# Fitting a minibinder to a Rhizophagus HMG box protein

The surface that this binder covered ran along a helix and out onto the loop that followed it. It was charged at one end, lined with leucines in the middle, and rich in phenylalanines and lysines in the loop. It belonged to an HMG box domain-containing protein from Rhizophagus, and the binder was a helical miniprotein of 86 residues. Every structure here was predicted, and every binding outcome was inferred from those models rather than measured.

Target sequence: MSEGKIPMENLAISLINILNRRNIFPPLFNNPESFVHPVDSKKKPFNSFMICRRNVYKESNRKGNHNMRVISKAAGILWNSASLEEKNVYKEIADRVHEIYLLRSCTFKFKLKIPFPKEPSPHPLSATNPKKDLNRSKIFFLLN

Starting binder: SEARIQRIGEKLIRFVERLRREKNMTEEELDRMLKDLEELLKDLLEIIQEMLPHFNDKEAAKEIRKRLRPYVKLIKFLMKRVRRRR

Backbone model:
């Protein structure tokens, strides 16, 4: 044990004492759409803790602390001490995030290469560009 | 087959919207929803089975499974949510 070293836990506890807990439980930043990854994303989906950590990060930034290691430690402490009811609010948000992602992912467009009788389509144009709709959702998130 | 998948997607959107808006569903209504979701899953799996023999190219079969896997996941997710409300 190093006596000349301030433990990360002490820095995190000091941050927690400054944070407005009422902005975290329940979450101030709670819009599920803001956490939904684009359909083709390889990123890990947001879970309930990750949504909480973002709320801690936003609140910490409002208080002038941008140290990600301290913020992550503080978020872990807050989450571990949170009640089941407080965690369930985040779980419902995370469930909705997953639901929206799956709904958007349920766009099926597939050109079959199996020989079928050739018939002209009555539609004059194809609306086959779902990528642009996903990009608009991402831009909307950034603006809100 | 594409039309059938589109109709499944439309039904799933309606199920999602109903579950979000209706907080006081009876156990009988929840059991009907669960049964309807089970039928949708069965329909989807039948569509997948019908499509796979038409592809000698395993890349095409892989793409079909990739495109339809979110539907299977969404149906299973909704069934889980309905069961939790009971």
């Amino acid at each position: 044990m190093s006596e000349g070293k301030i433990p990360m836990e002490n820095l995190a506890i000091s941050l927690i004492n400054i944070l407005n807990r009422r902005n975290i439980f329940p979450p101030l930043f709670n819009n599920p759409e803001s956490f939904v990854h684009p359909v083709d994303s390889k990123k890990k989906p947001f879970n309930s803790f990750m949504i909480c950590r973002r709320n801690v990060y936003k609140e910490s930034n409002r208080k002038g602390n941008h140290n990600m290691r301290v913020i992550s430690k503080a978020a872990g402490i807050l989450w571990n001490s949170a009640s089941l009811e407080e965690k369930n609010v985040y779980k419902e948000i995370a469930d909705r995030v997953h639901e929206i992602y799956l709904l958007r992912s349920c766009t099926f467009k597939f050109k079959l290469k199996i020989p079928f009788p050739k018939e002209p389509s009555p539609h004059p144009l194809s609306a086959t560009n779902p990528k642009k709709d996903l990009n608009r959702s991402k831009i909307f998130f950034l603006l809100n | 087959s594409e039309a059938r998948i589109q109709r499944i997607g439309e039904k799933l959107i309606r199920f999602v919207e109903r579950l979000r808006r209706e907080k006081n569903m009876t156990e009988e209504e929840l059991d009907r929803m669960l049964k309807d979701l089970e039928e949708l899953l069965k329909d989807l799996l039948e569509i997948i089975q019908e499509m796979l023999p038409h592809f000698n190219d395993k890349e095409a079969a892989k793409e079909i499974r990739k495109r339809l896997r979110p539907y299977v996941k969404l149906i299973k997710f909704l069934m889980k949510r309905v069961r939790r409300r009971r």

In the starting model, the binder's third helix lay along the target helix, with binder F77 against target D95, H98, E99 and L102. Binder helices 1 and 3 also gathered around F108 in the target loop. Each mutant was made from the running best, initially this starting design, and compared with it.

## The target loop and the neighboring leucines

The first mutant combined two replacements in helix 3, R67T and K73F. Binder R67 had rested on target F108, and K73 on target L102. Predicted binding was essentially unchanged, so the starting design stayed. In a shifted pose, T67 met target F110, while F73 only grazed L102. Binder E2 gained a hydrogen bond to the backbone of target L112, and binder Y71 lost its bond to the backbone of target C106, so gains and losses may have balanced.

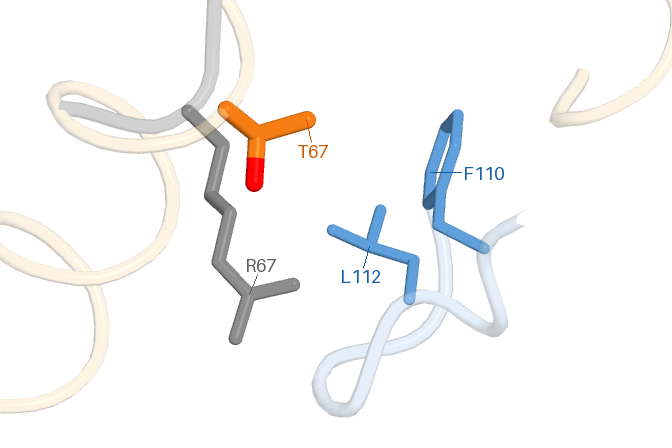
R67T near target F110 and L112, with the old binder laid onto the new pose, the old side chain in gray, the new one in orange and target residues in blue. In every panel, a dashed line is a polar contact in that particular model; a bond that most other predictions lack is treated as absent in the text.

Next came G9K in helix 1 and R67Q in helix 3. Binder G9 had made no lasting contact, while R67 lay against target F108. This mutant ranked higher and became the running best. The pose shifted, with K9 packing against target C106 and hydrogen bonding to its backbone, and Q67 bonding to the backbone of target K109. Binder L74 lost touch with C106. Loops often leave backbone groups free for polar side chains to reach, which may explain the gain, though neither replacement was tested alone.

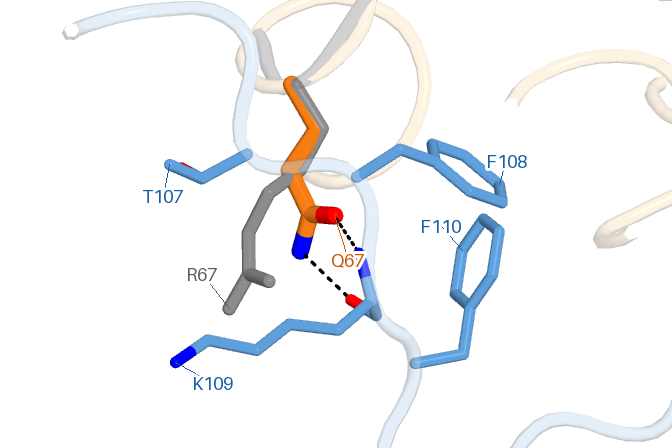
R67Q beside target T107, F108, K109 and F110, with the old binder laid onto the new pose.

R65T and L74K both altered helix 3, where R65 had touched target L142 and L74 had nestled against target L102 and L103. The calculation disfavored the pair, and it was dropped. T65 had no steady partner, K74 lay against target L102 and C106, and in the shifted pose binder K9 moved its backbone hydrogen bond from target C106 to F108. A plausible cause was the cost of placing a charge among leucines, although the replacement at position 65 could have contributed.

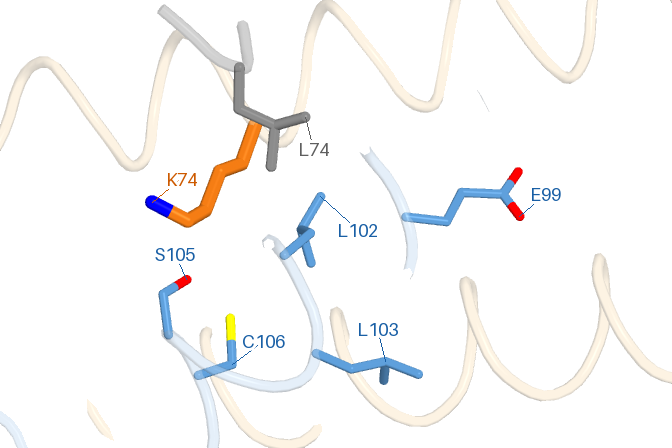
L74K among target E99, L102, L103, S105 and C106.

Another helix 3 mutant carried L74F and K76F. Binder L74 had contacted target L102 and L103, and K76 had hydrogen bonded to the backbone of target L143. It ranked level with the running best and was not kept. F74 held both leucines, and F76 settled on target I139. As the pose adjusted, binder R20 gained a salt bridge to target E99 and binder R81 lost its bridge to target E92. The leucine patch apparently had room for a larger hydrophobic side chain.

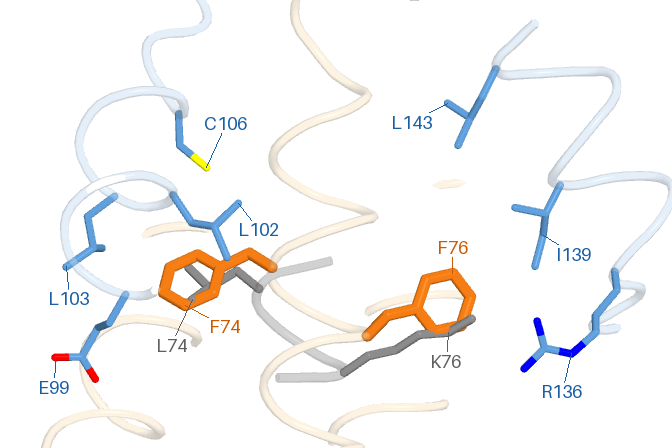
L74F and K76F with target E99, L102, L103, C106, R136, I139 and L143.

## Helix 2 and the edges of the interface

Q49R and H54A fell in binder helix 2. Q49 had only brushed target K132, and H54 had no regular partner. Predicted binding was unchanged, and the running best stood. Neither R49 nor A54 engaged the target, suggesting that these positions lay outside the working interface.

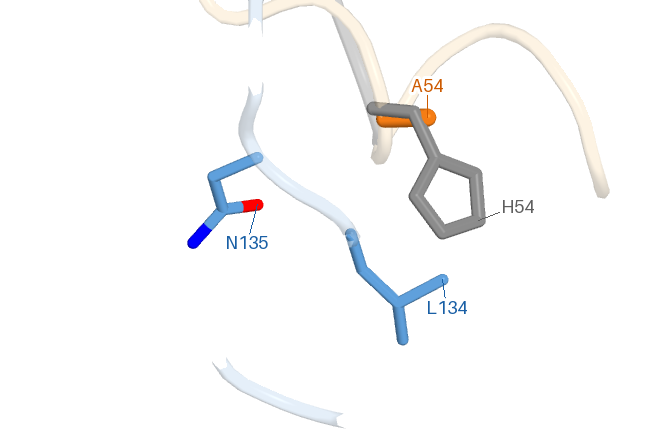
H54A near target L134 and N135, with the old binder superimposed on the new pose.

L74I was paired with R84E, a charge reversal near the end of helix 3. Binder L74 had sat on target L102 and L103, while R84 formed a salt bridge with target D95. The calculation favored neither version, so both original residues stayed. I74 packed against target E99 and L102. E84 found a salt bridge with target K91 but also sat near the negative D95, an attraction and a repulsion that may have cancelled.

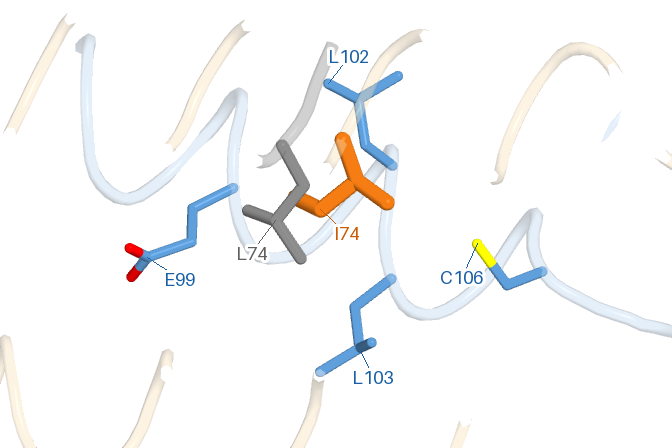
L74I with target E99, L102, L103 and C106.

The next mutant joined E2D in helix 1 to R65F in helix 3. Binder E2 had skimmed target F108 and F110, and R65 had leaned on target L142. The pair was expected neither to help nor to hurt, and was left behind. D2 packed against F108, F65 lay on target K138 and L142, and binder L74 regained target C106. This extra packing, mostly at the margins, seemed to count for little.

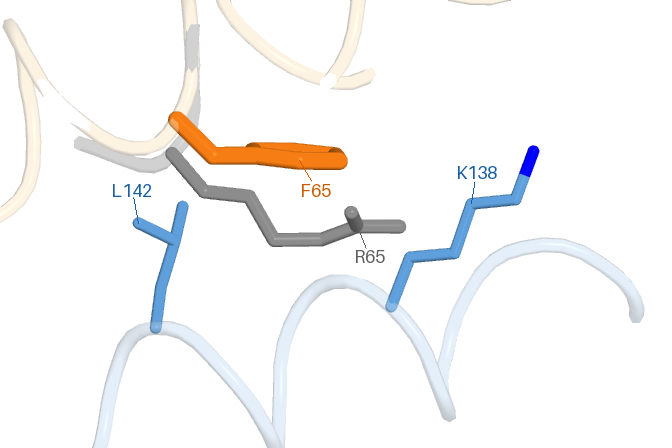
R65F beside target K138 and L142.

F55R changed the binder loop between helices 2 and 3, and came with R84K. F55 had covered target I114, P115 and F116, and R84 had paired with target D95. The mutant ranked about the same and was not adopted. R55 made no lasting contact, K84 scarcely reached D95, and binder K9 stopped packing against target C106. Giving up these contacts so cheaply suggested that neither the aromatic ring nor the salt bridge was essential.

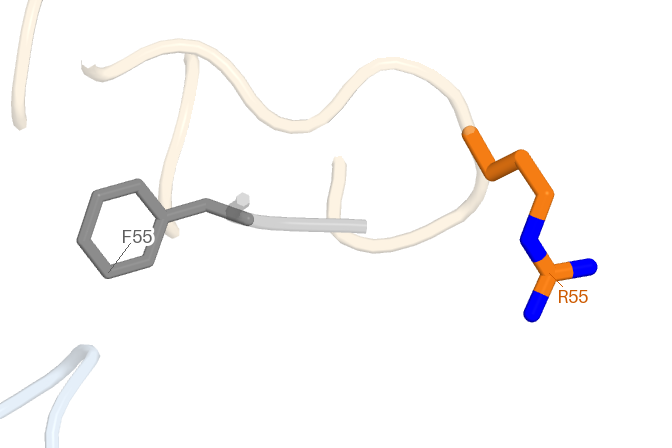
F55R, with the old binder laid onto the new pose and no target residue near enough to draw.

Q49S and A60G shortened side chains in helices 2 and 3. Binder Q49 had been at the limit of contact with target K132, and A60 had no steady partner. Predicted binding stayed where it was, as did the running best. Neither new residue touched the target consistently. Glycine often weakens a helix, but no such cost showed in the ranking.

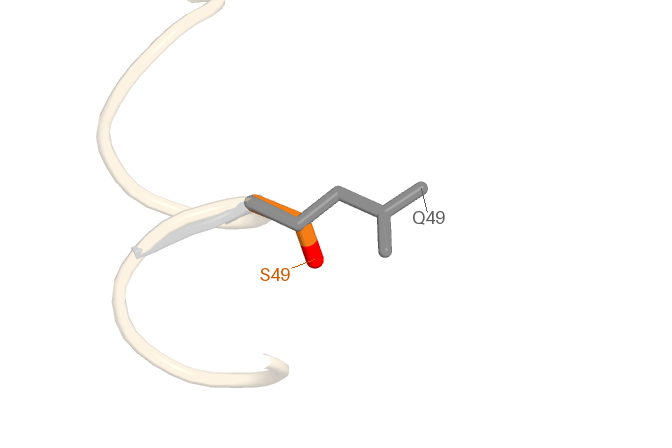
Q49S, with the old binder overlaid on the new pose and no target residue within drawing range.

R20Y in helix 1 arrived with L41I in helix 2. Binder R20 had pressed against target R96 despite their shared positive charge, and L41 had touched target L143. The calculation showed no preference, and the pair was set aside. Y20 still packed against R96, and I41 against L143. Removing the charge repulsion brought no evident benefit, perhaps because water already screened it.

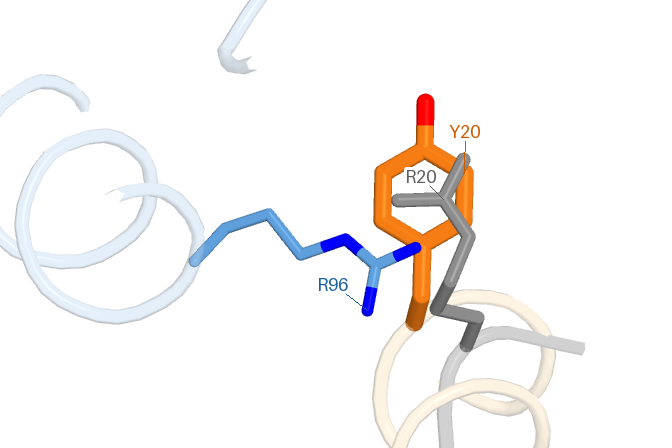
R20Y next to target R96.

L41K and R65K placed lysines where the binder had contacted target L143 and L142, respectively. This mutant ranked alongside the running best without displacing it. The pose shifted, and neither lysine held a steady contact. Those leucines near the target's C terminus therefore seemed to offer only minor support.

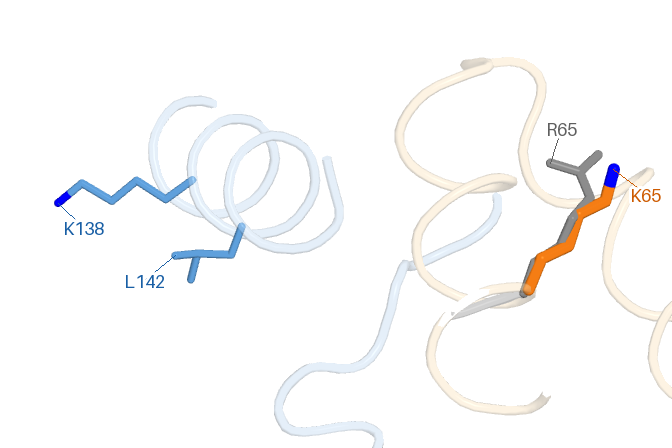
R65K near target K138 and L142.

L45F and L52M were both hydrophobic replacements in helix 2. Binder L45 had rested on target I139, whereas L52 had no settled contact. Predicted binding was unchanged, and the leucines were retained. The binder moved somewhat, leaving both F45 and M52 without a partner on the target, so the I139 contact also looked dispensable.

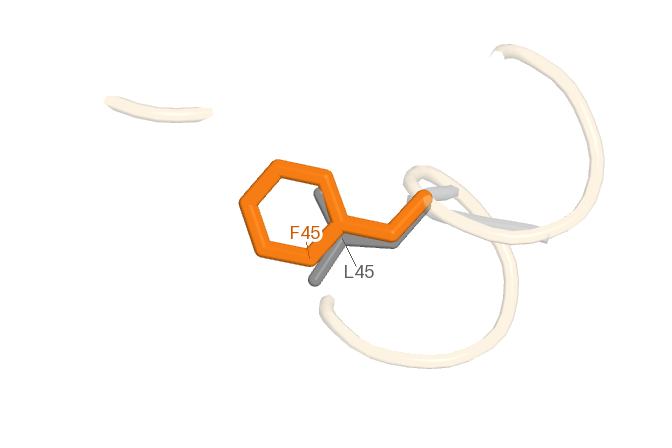
L45F, with the old binder superimposed on the new pose and no target residue close enough to show.

## Along helix 3 and the turn before it

L52Q in helix 2 was combined with K73W in helix 3. Binder L52 had no regular partner, and K73 had lain across target L102. The calculation rated this mutant about equal to the running best, which stayed. Q52 remained unengaged, while W73 took over the L102 contact. The carbon stretch of the lysine may already have supplied what packing that leucine could use.

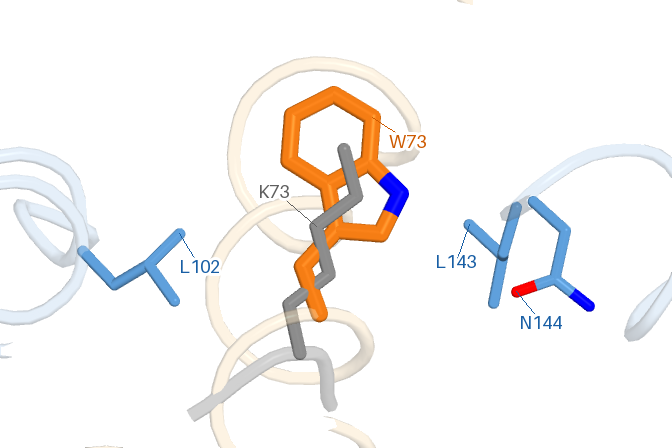
K73W with target L102, L143 and N144.

M51V and P53H sat toward the end of helix 2. Binder M51 had touched target F108, while P53 had no stable contact. No change in binding was predicted, and neither was carried forward. In a shifted pose, V51 met target F110 and H53 found no partner. One phenylalanine of the target loop may simply have stood in for the other.

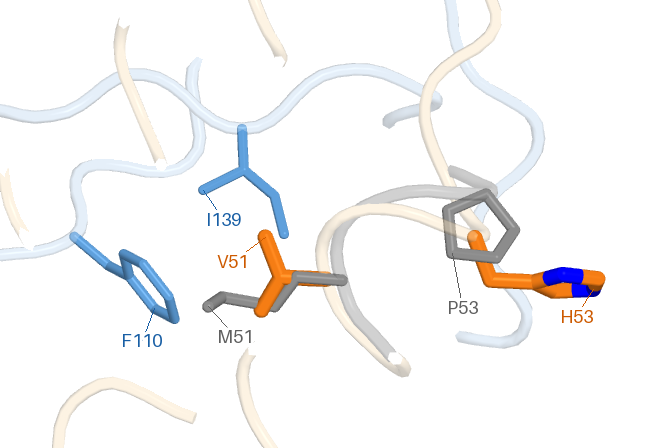
M51V and P53H with target F110 and I139, the old binder laid onto the new pose.

F55V and R81L acted at opposite ends of the interface. In the binder loop, F55 had packed against target I114, P115 and F116. In helix 3, R81 had formed salt bridges with target E92, D95 and E99, and had also packed against D95. Predicted binding improved, making this the new running best. V55 only grazed target L112, L81 kept the packing on D95, and a shift in pose brought binder A60 onto target F110.

The contacts did not readily explain the gain, since the salt bridges of R81 were gone. The smaller side chains may have let the binder seat better against the target loop, and leucine suits a helix, but neither replacement could be credited alone.

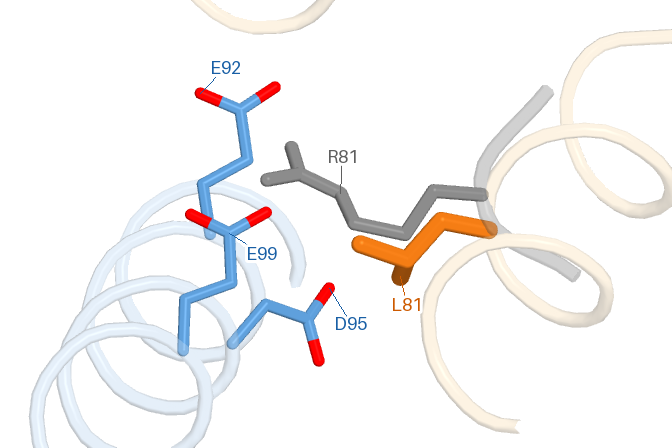
R81L facing target E92, D95 and E99.

P70E and K73L altered the middle of helix 3, where P70 had sat against target S105 and K73 against target L102. Predicted binding was greatly reduced, and the mutant was discarded. The binder took a different pose in which neither E70 nor L73 made steady contact. Because phenylalanine and tryptophan had been tolerated at position 73, P70E was the likelier cause, though it was not isolated. A longer, charged side chain may not have fitted where the compact proline approached the target.

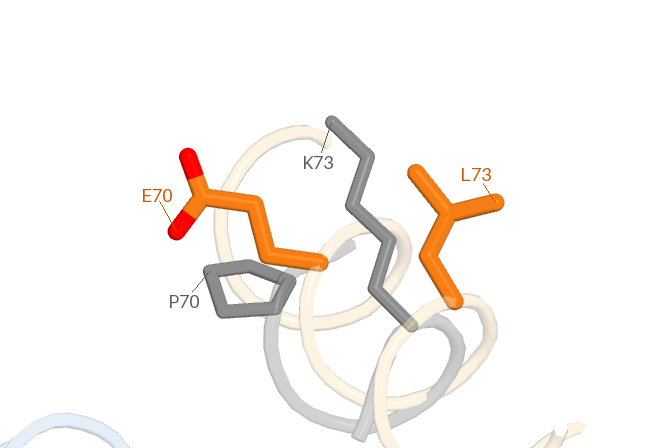
P70E and K73L, with the old binder overlaid on the new pose and no target residue near enough to appear.

## The whole interface

The best design overall carried G9K, F55V, R67Q and R81L. It ranked far higher than the starting design, and its interface was predicted with confidence.

Final binder: SEARIQRIKEKLIRFVERLRREKNMTEEELDRMLKDLEELLKDLLEIIQEMLPHVNDKEAAKEIRKQLRPYVKLIKFLMKLVRRRR

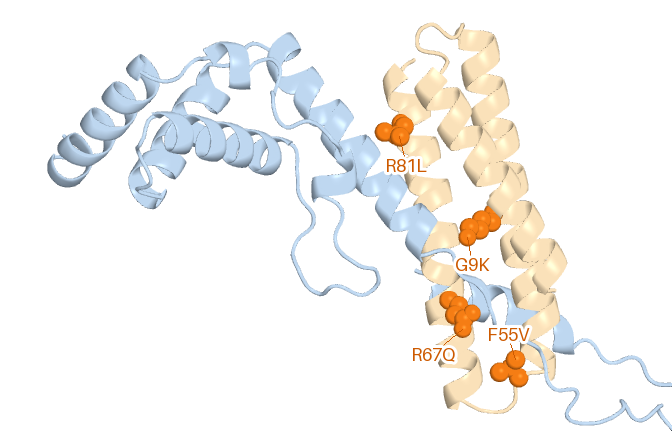
The final complex, with the target in pale blue, the binder in pale orange and the side chains that differ from the start as orange spheres.

At the target loop, the predictions favored both packing and backbone hydrogen bonds. Binder I5, M51, L68 and Y71 surrounded target F108, while binder A60 and I64 met target F110. Binder K9, Q67 and Y71 bonded to the target backbone between C106 and F110, so those positions suited side chains with reach and a polar tip.

Along the target helix, the calculation favored hydrophobic side chains at binder positions 16, 74 and 77, covering target L102 and L103. Position 74 accepted leucine, isoleucine or phenylalanine, and position 73 lysine or an aromatic ring. Charge matching at the acidic end seemed less important: the best design had leucine at binder position 81, and position 84 tolerated either charge. Most replacements in helix 2 and around the margins made little difference.

The replacements to avoid, as far as paired changes could show, were those that put charge into the middle of the interface: lysine at binder position 74 and, above all, glutamate in place of the compact P70 beside target S105.